# Design review: a two-helix minibinder on a Crp/Fnr-family regulator

## The starting design and how it sits

The target is a transcriptional regulator of the Crp/Fnr family from Dehalobacter sp. CF; the sequence used may be only one domain of it. The binder is a 64-residue minibinder. Structures and binding effects alike are computed, not measured, and could be wrong.

Target sequence: MKDLEIFQALIEEEKTQVIRLARGKQYRKGESLFAEGDPAETIYLVKGGKVLLYKISEDGKELSLDILQENDIFGENTILENTCHTMYAKALENVFVCTCTQKDFNSLLINPIVAFKVISYLSEKLNNYTQQAAVMAFQDNVLNELKHEGVIMIN

Starting design: SREELERALRRLVRQIDPALPVAERRLRGLGREGDVPQRSIAEYVVEQLEAARAAAQLIRKMSQ

Co-folded model of the target and the binder:
Amino acid sequence: MKDLEIFQALIEEEKTQVIRLARGKQYRKGESLFAEGDPAETIYLVKGGKVLLYKISEDGKELSLDILQENDIFGENTILENTCHTMYAKALENVFVCTCTQKDFNSLLINPIVAFKVISYLSEKLNNYTQQAAVMAFQDNVLNELKHEGVIMIN
Amino acid sequence: SREELERALRRLVRQIDPALPVAERRLRGLGREGDVPQRSIAEYVVEQLEAARAAAQLIRKMSQ
């Protein structure tokens, strides 16, 4: 069985603890993992396949936000107790995940090896988001400069 | 090791601190009248940064 990155450095006793806390789940293409408004009590760890995170606009259009794949952790908005999912998740292909409760996942963070891997994962994931935020600011400046010079008409 | 965890935690916080105000400013600039896909992406980015900050705070508390 392929280990998730956050567990790769654990000894066998620690891996046994993870197995006891986690449940494997499979989803077929198009199946929902969760919907906006569902209680956010489950952390998902992708072992295989691709998961789409999306929102549905008021006019019914799907707005894709992210595509998750092997080793991604999601549902992490559930780190704060008593929250609900703010978006939808569905399988884009056959998907295999590990799930555990928020409380059980937080208990695994007591192990500094797991905590280090989770922090490292978040740092890598946020590189994309911080670059995305910088790109948004750069695009706005470029668009404003072009509008000022009359090169383009927006809308 | 604990030292490695603390360094990683500091690095993560240093990534979040400058990025979050930028993302929040972008979201406010779009307002309710902004393009719905752009606003939804900006909201998602803010949410991911806030969740990472919460995770960092939890892990810091647990490592005391």

In the model, two binder helices lie along helical residues of the target between P112 and D140. Helix 1 of the binder sets L5, A8, L9 and L12 against the target's F116, I119 and neighboring residues, while Q15 hydrogen-bonds to the target's S123 and N127. Farther along, R26 forms a salt bridge with the target's D140.

Helix 2 of the binder does more varied work. Near its start, E43 and E47 pair with the target's K55, and Y44 sits among the target's L53, L65, D66, M87 and Y129. In its middle, L49 and A52 meet the target's L126. Toward its end, L58, I59 and M62 cover the target's N106, L109 and I110.

## Along binder helix 2: positions 38, 54 and 55

The first round makes one mutation, Q38N, near the start of helix 2. Predicted affinity is essentially unchanged, and the working design stays as it is. Q38 has no steady contact with the target, and N38 only grazes the target's M136. Swapping one uncharged polar side chain for a slightly shorter one probably matters little where so little is touched.

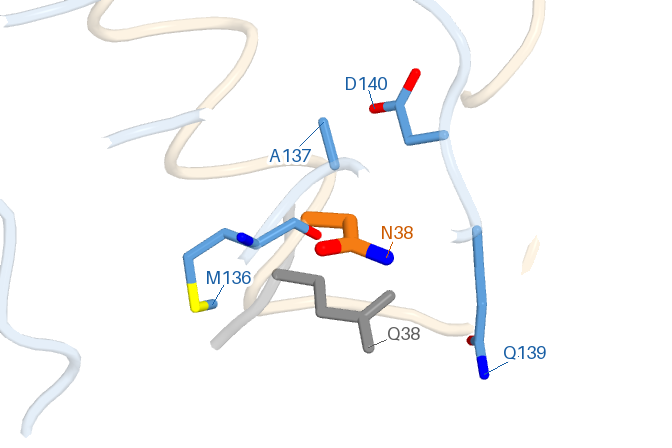
Q38N, with the old side chain in gray, the new one in orange and target residues including M136 and D140 in blue. Each close-up shows one of several predicted models, with close polar atoms joined by dashes; the text counts only contacts that most of the models share.

The next round tests A54S, in the middle of helix 2. The calculation ranks it level with the working design, which is kept. Both A54 and S54 rest against the target's L80. The added hydroxyl is small and finds no new partner, which may be why nothing shifts.

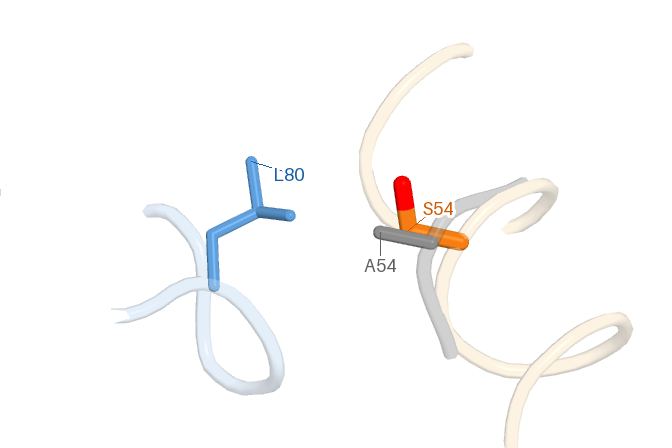
A54S beside the target's L80.

One position along, the mutation is A55I. It is predicted to stabilize the complex, and it is carried forward. A55 makes only marginal contact with the target's I79 and L122; I55 reaches both firmly and also touches E76. The likely gain is a larger nonpolar side chain against nonpolar neighbors. A8 loses its contact with the target's I119, a loss that evidently does not cancel the benefit.

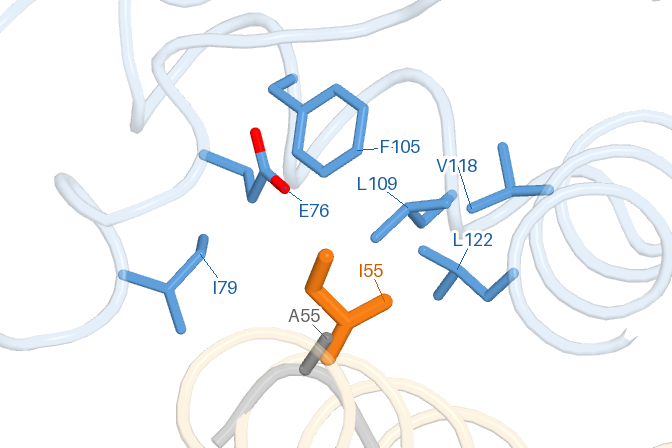
A55I among target residues including E76, I79 and L122.

## The middle and both ends of helix 2

This round combines V45I, Q48R and I55E. Together they are strongly disfavored by the calculation, so the working design keeps V45, Q48 and I55. E55 retains the target's L122 but loses E76 and I79. Placing an acid near the target's acidic E76 is a plausible part of the problem. I45 trades the target's Y129 for Q132, while R48 still touches Y129. The three effects cannot be separated.

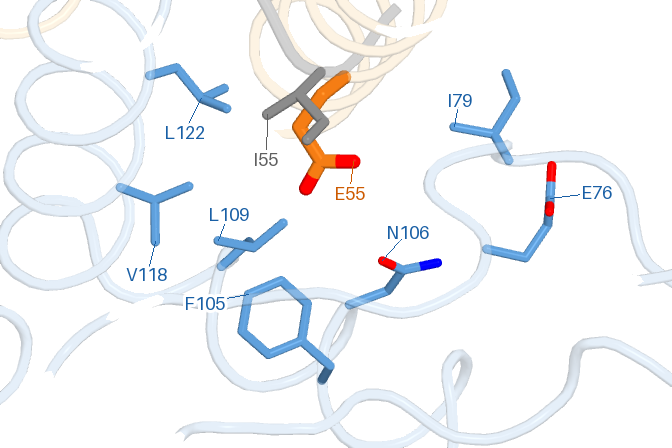
I55E, with target residues including E76, I79 and L122.

Next come A42M, Y44F and M62L. The trio ranks higher than the working design and replaces it. A42 has no steady contact, whereas M42 reaches the target's A133 and M136. F44 gives up the tyrosine's hydrogen bonds to the target's D66 and Y129 but keeps its ring against L53, L65, M87 and Y129. L62 still covers the target's L109 and I110, though not N106. Added nonpolar contact from M42 may help, but no single mutation can claim the gain.

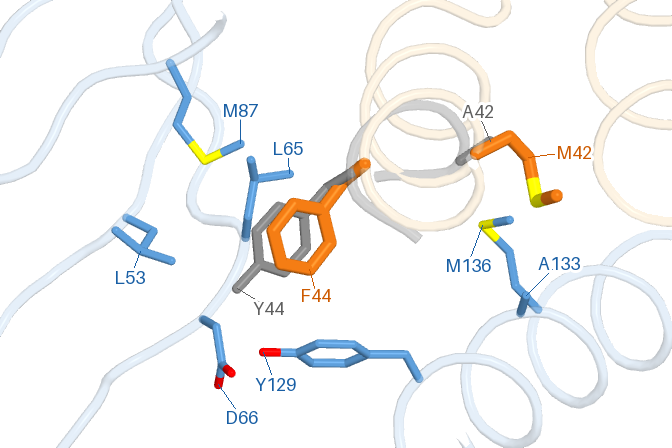
Y44F and A42M, with target residues including L53, M87, Y129 and M136.

## Helix 1 meets F116, helix 2 meets K55

The mutations here are L5Y, Q38K and E47D. As a set they are predicted to weaken binding, and the working design is retained. Y5 leaves the target's P112, stays on A115 and F116, and adds I119. K38 gains a salt bridge with the target's D140, so a new charge pair does not rescue the set. D47 keeps its hydrogen bond to the target's T86 but loses the salt bridge to K55, perhaps because aspartate is shorter than glutamate.

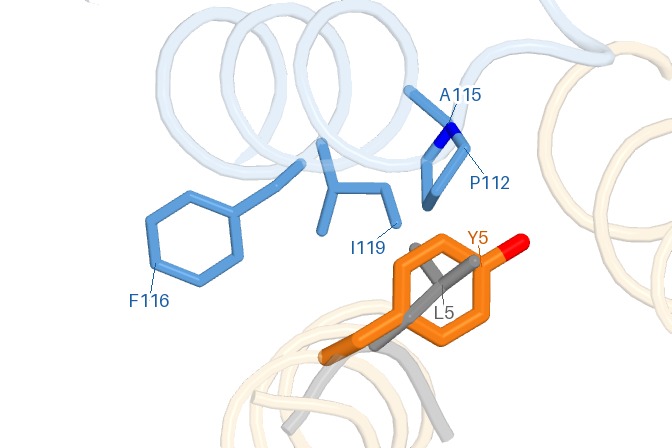
L5Y beside the target's P112, A115, F116 and I119.

Three conservative swaps follow on helix 2: E43D, L49V and L58I. Predicted affinity falls steeply, and none is kept. In the working design, E43 pairs with the target's K55, L49 meets L126, and L58 meets N106 and L109. The model does not settle on a reliable placement for the variant, so there are no new contacts to compare and the cause stays open.

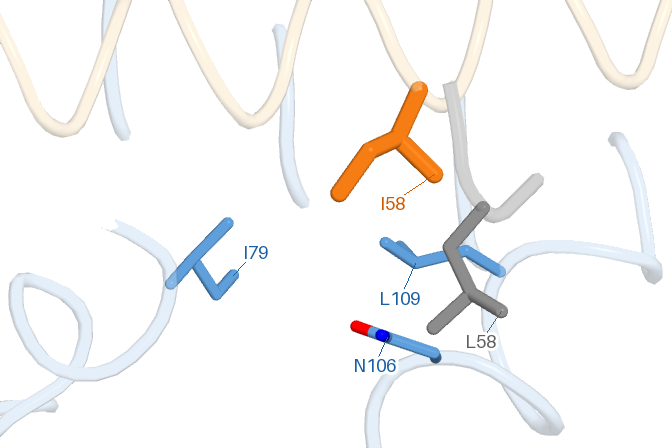
L58I, with the target's I79, N106 and L109.

## The strand-side pocket around L53, K55 and Y129

This round brings E4M on helix 1 with E43P and F44L on helix 2. The combination is predicted to destabilize the complex severely, leaving the working design in place. M4 makes firmer contact with the target's F116 than E4 did. P43, however, has no steady contact where E43 had a salt bridge to the target's K55, and E47 loses its own bridge to K55 as well. L44 no longer reaches the target's L53 or L65. Proline is a poor fit inside a helix, which may contribute, but the round does not isolate it.

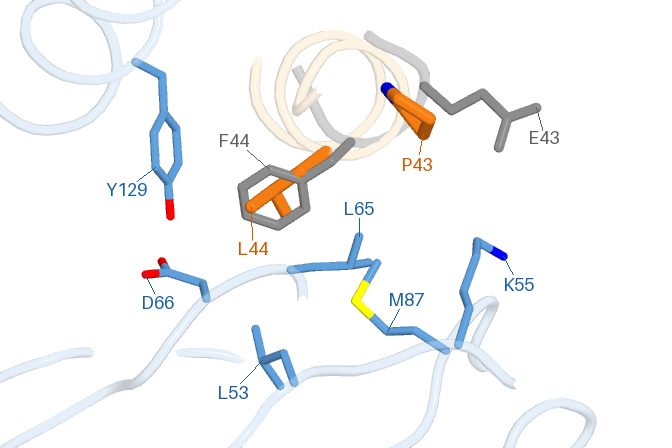
F44L and E43P, with target residues including L53, K55, L65 and Y129.

Q48M is tested alone. It ranks far lower than the working design, and Q48 stays. Q48 hydrogen-bonds to the target's K125 and lies against Y129. M48 keeps Y129 and touches both E76 and K125, yet it cannot hydrogen-bond to them. A nonpolar side chain between two charged target residues is a reasonable explanation, since the number of neighbors does not drop.

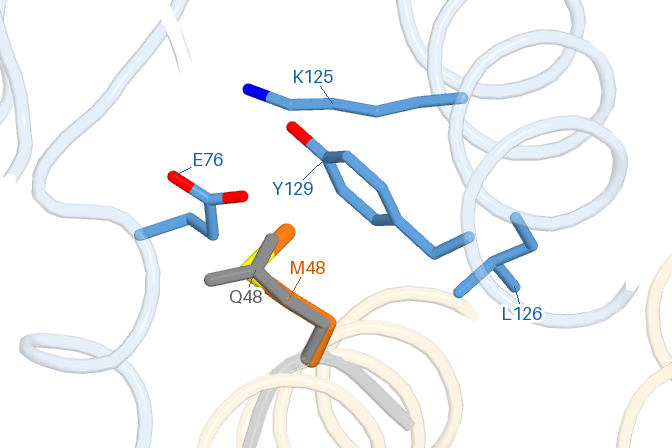
Q48M among the target's E76, K125, L126 and Y129.

## The L126 contact at the center

Another single mutation, L49G, removes a whole side chain from the middle of helix 2. The calculation disfavors it heavily, and L49 is kept. Where L49 sits against the target's L126, G49 offers almost nothing. The disturbance spreads: I16 also loses L126, and Q38 and M42 both lose the target's M136. Loss of the nonpolar side chain is the simplest reading.

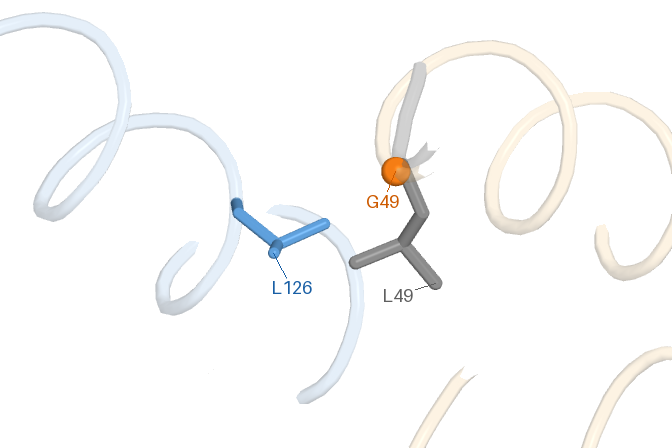
L49G at the target's L126.

Helix 1 then receives three phenylalanines: A8F, L12F and Q15F. They are predicted to weaken binding greatly, so the working design stands. F8 adds the target's I119 and S120 to F116, and F12 adds L126. F15 gives up the hydrogen bonds to the target's S123 for contact with L126 and V151. On helix 2, M42 loses the target's M136 and F44 loses L53. Three bulky rings may push the helices from their earlier fit, although which one matters most is unknown.

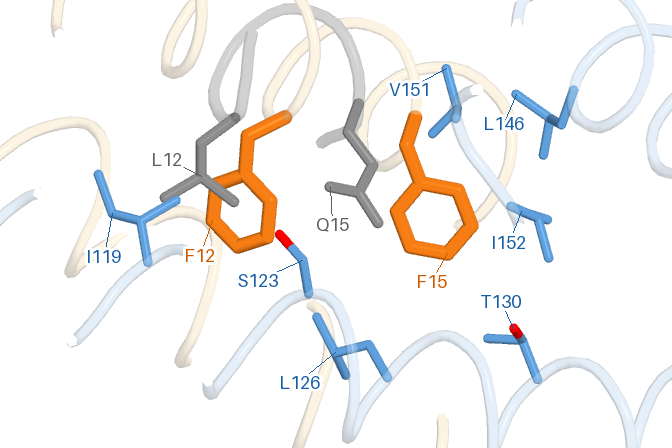
L12F and Q15F, with target residues including I119, S123, L126 and V151.

Charge is the theme of Q38D, E47D and L49K. This trio sits far below the working design in the ranking and is dropped. The working design has Q38 on the target's M136, E47 bonded to K55 and T86, and L49 on L126. The variant has no placement reliable enough to give contacts. A charged lysine facing nonpolar L126 would be expected to cost something, but the round cannot test that separately.

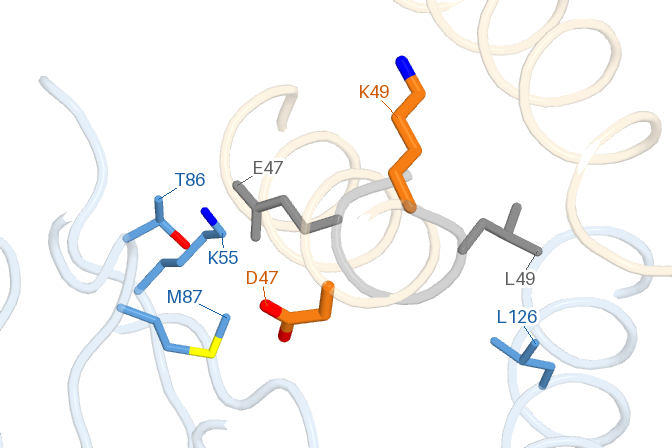
E47D and L49K laid onto the earlier design's pose, with the target's K55, T86, M87 and L126.

## Bulk and polarity across helix 2

S40Y, E47Y and A52I all enlarge side chains. Together they lower predicted affinity, and the working design does not change. Y40 touches the target's K55, S57 and L63. Y47 exchanges the salt bridge with K55 and the hydrogen bond to T86 for a hydrogen bond to N77 and contacts with L80 and M87. I52 adds the target's L122 and K125 to L126. Meanwhile, Q15 loses its hydrogen bonds to S123. More contact does not pay here, possibly because charged and polar pairings are lost.

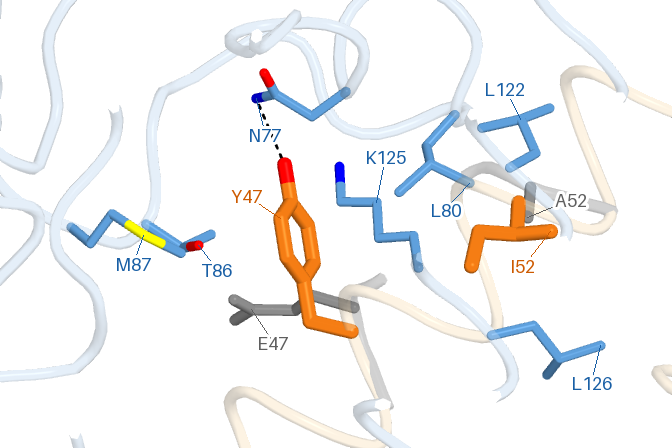
E47Y and A52I, with target residues including N77, M87, L122 and L126.

The following round joins P37R, Q48K and S63H. It is favored by the calculation and becomes the working design. K48 replaces the hydrogen bond to the target's K125 with a salt bridge to E76, keeping Y129. H63 gains a hydrogen bond to the backbone of the target's L109 and contacts I110 and P112, where S63 had no steady contact. R37 loses the target's L63 and finds no steady partner. Opposite charges at K48 and E76 offer a likely reason, though credit cannot be divided.

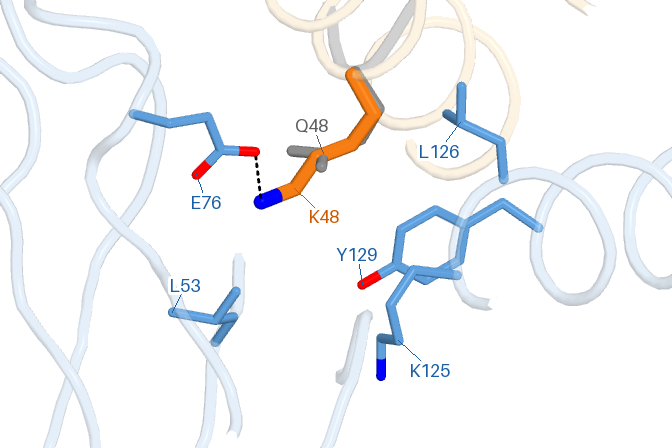
Q48K, with target residues including E76, K125 and Y129.

## Back to S123 and L126

Q15R, S40T and V45I are tried next. The set is predicted to destabilize the complex, and it is not adopted. R15 still hydrogen-bonds to the backbone of the target's S123 and gains N127, but loses the bond to the S123 side chain. I45 leaves the target's Y129 for A133 and F138, and F44 loses L53. T40 touches K55 and L63. Several contacts are gained elsewhere, so the contacts alone do not explain the drop.

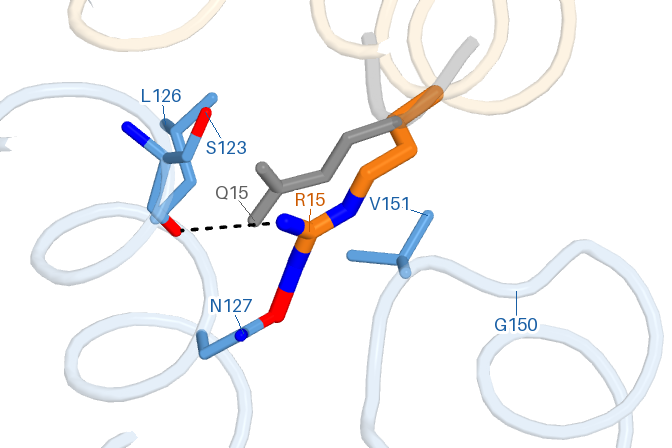
Q15R, with target residues including S123, L126, N127 and V151.

The next set is E4D, A8V and A52Q. Predicted affinity is much lower, and the working design holds. D4, like E4, only brushes the target's F116, while V8 adds I119. Q52 gives up the target's L126 for L122; a polar side chain in place of a small nonpolar one may suit this spot poorly. Q15 also loses its hydrogen bond to the backbone of S123, and Q38 loses one to D140. The set does not show which mutation is responsible.

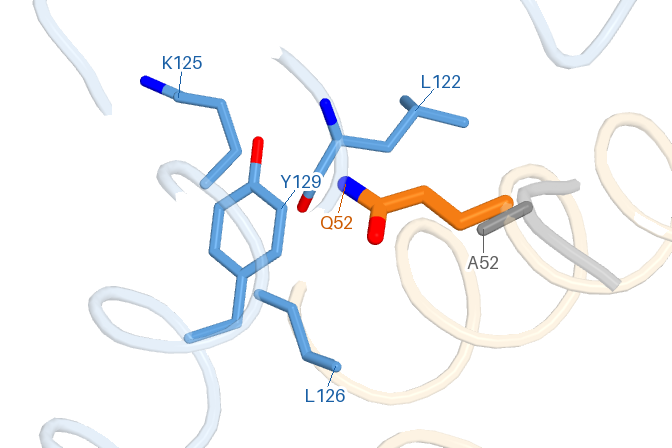
A52Q, with the target's L122, K125, L126 and Y129.

## The resulting interface

The best design is the one that carries A55I, then A42M, Y44F and M62L, then P37R, Q48K and S63H. It is predicted to bind far more strongly than the starting design, with a confidently modelled interface.

Final design: SREELERALRRLVRQIDPALPVAERRLRGLGREGDVRQRSIMEFVVEKLEAARAIAQLIRKLHQ

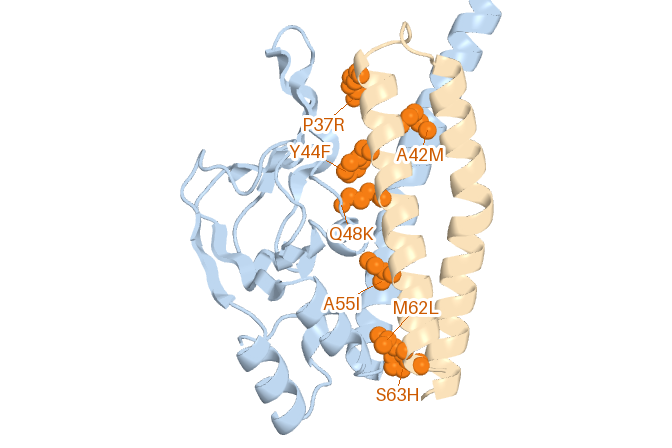
The whole final complex, with the target in pale blue, the binder in pale orange and the side chains that differ from the start as orange spheres.

## What this target wants from a binder

The predictions favor a nonpolar spine on helix 2. Position 49 has the clearest need: leucine against the target's L126, since glycine alone is heavily disfavored and the sets containing valine or lysine also fail. At 55, isoleucine beats alanine on its own, filling space near the target's I79 and L122. Methionine at 42 and leucine at 62 belong to a favored set, so their separate value is less certain.

Position 48 wants a side chain that can pair with charged neighbors. Methionine fails alone, while lysine, bridging to the target's E76, arrives in a favored set. Arginine appears only in a failed set and remains unresolved.

Around the target's K55, glutamate at 43 and 47 is the safer choice; every set that changes either one ranks lower. At 44, an aromatic ring suits the pocket formed by L53, L65, M87 and Y129, and the tyrosine hydroxyl seems dispensable.

On helix 1, the predictions favor keeping L5, A8, L12 and Q15, with glutamine bonding to the target's S123. Larger replacements there appear only in disfavored sets, so the caution is real but not isolated. The same holds for keeping alanine at 52 and valine at 45. Histidine at 63 looks useful for reaching the backbone of L109, whereas arginine at 37 has no contact to justify it.

What to avoid is an acid near the target's E76, a nonpolar side chain at 48, and anything that empties the L126 contact. Extra contacts are a poor guide by themselves: several sets gain them and still rank lower.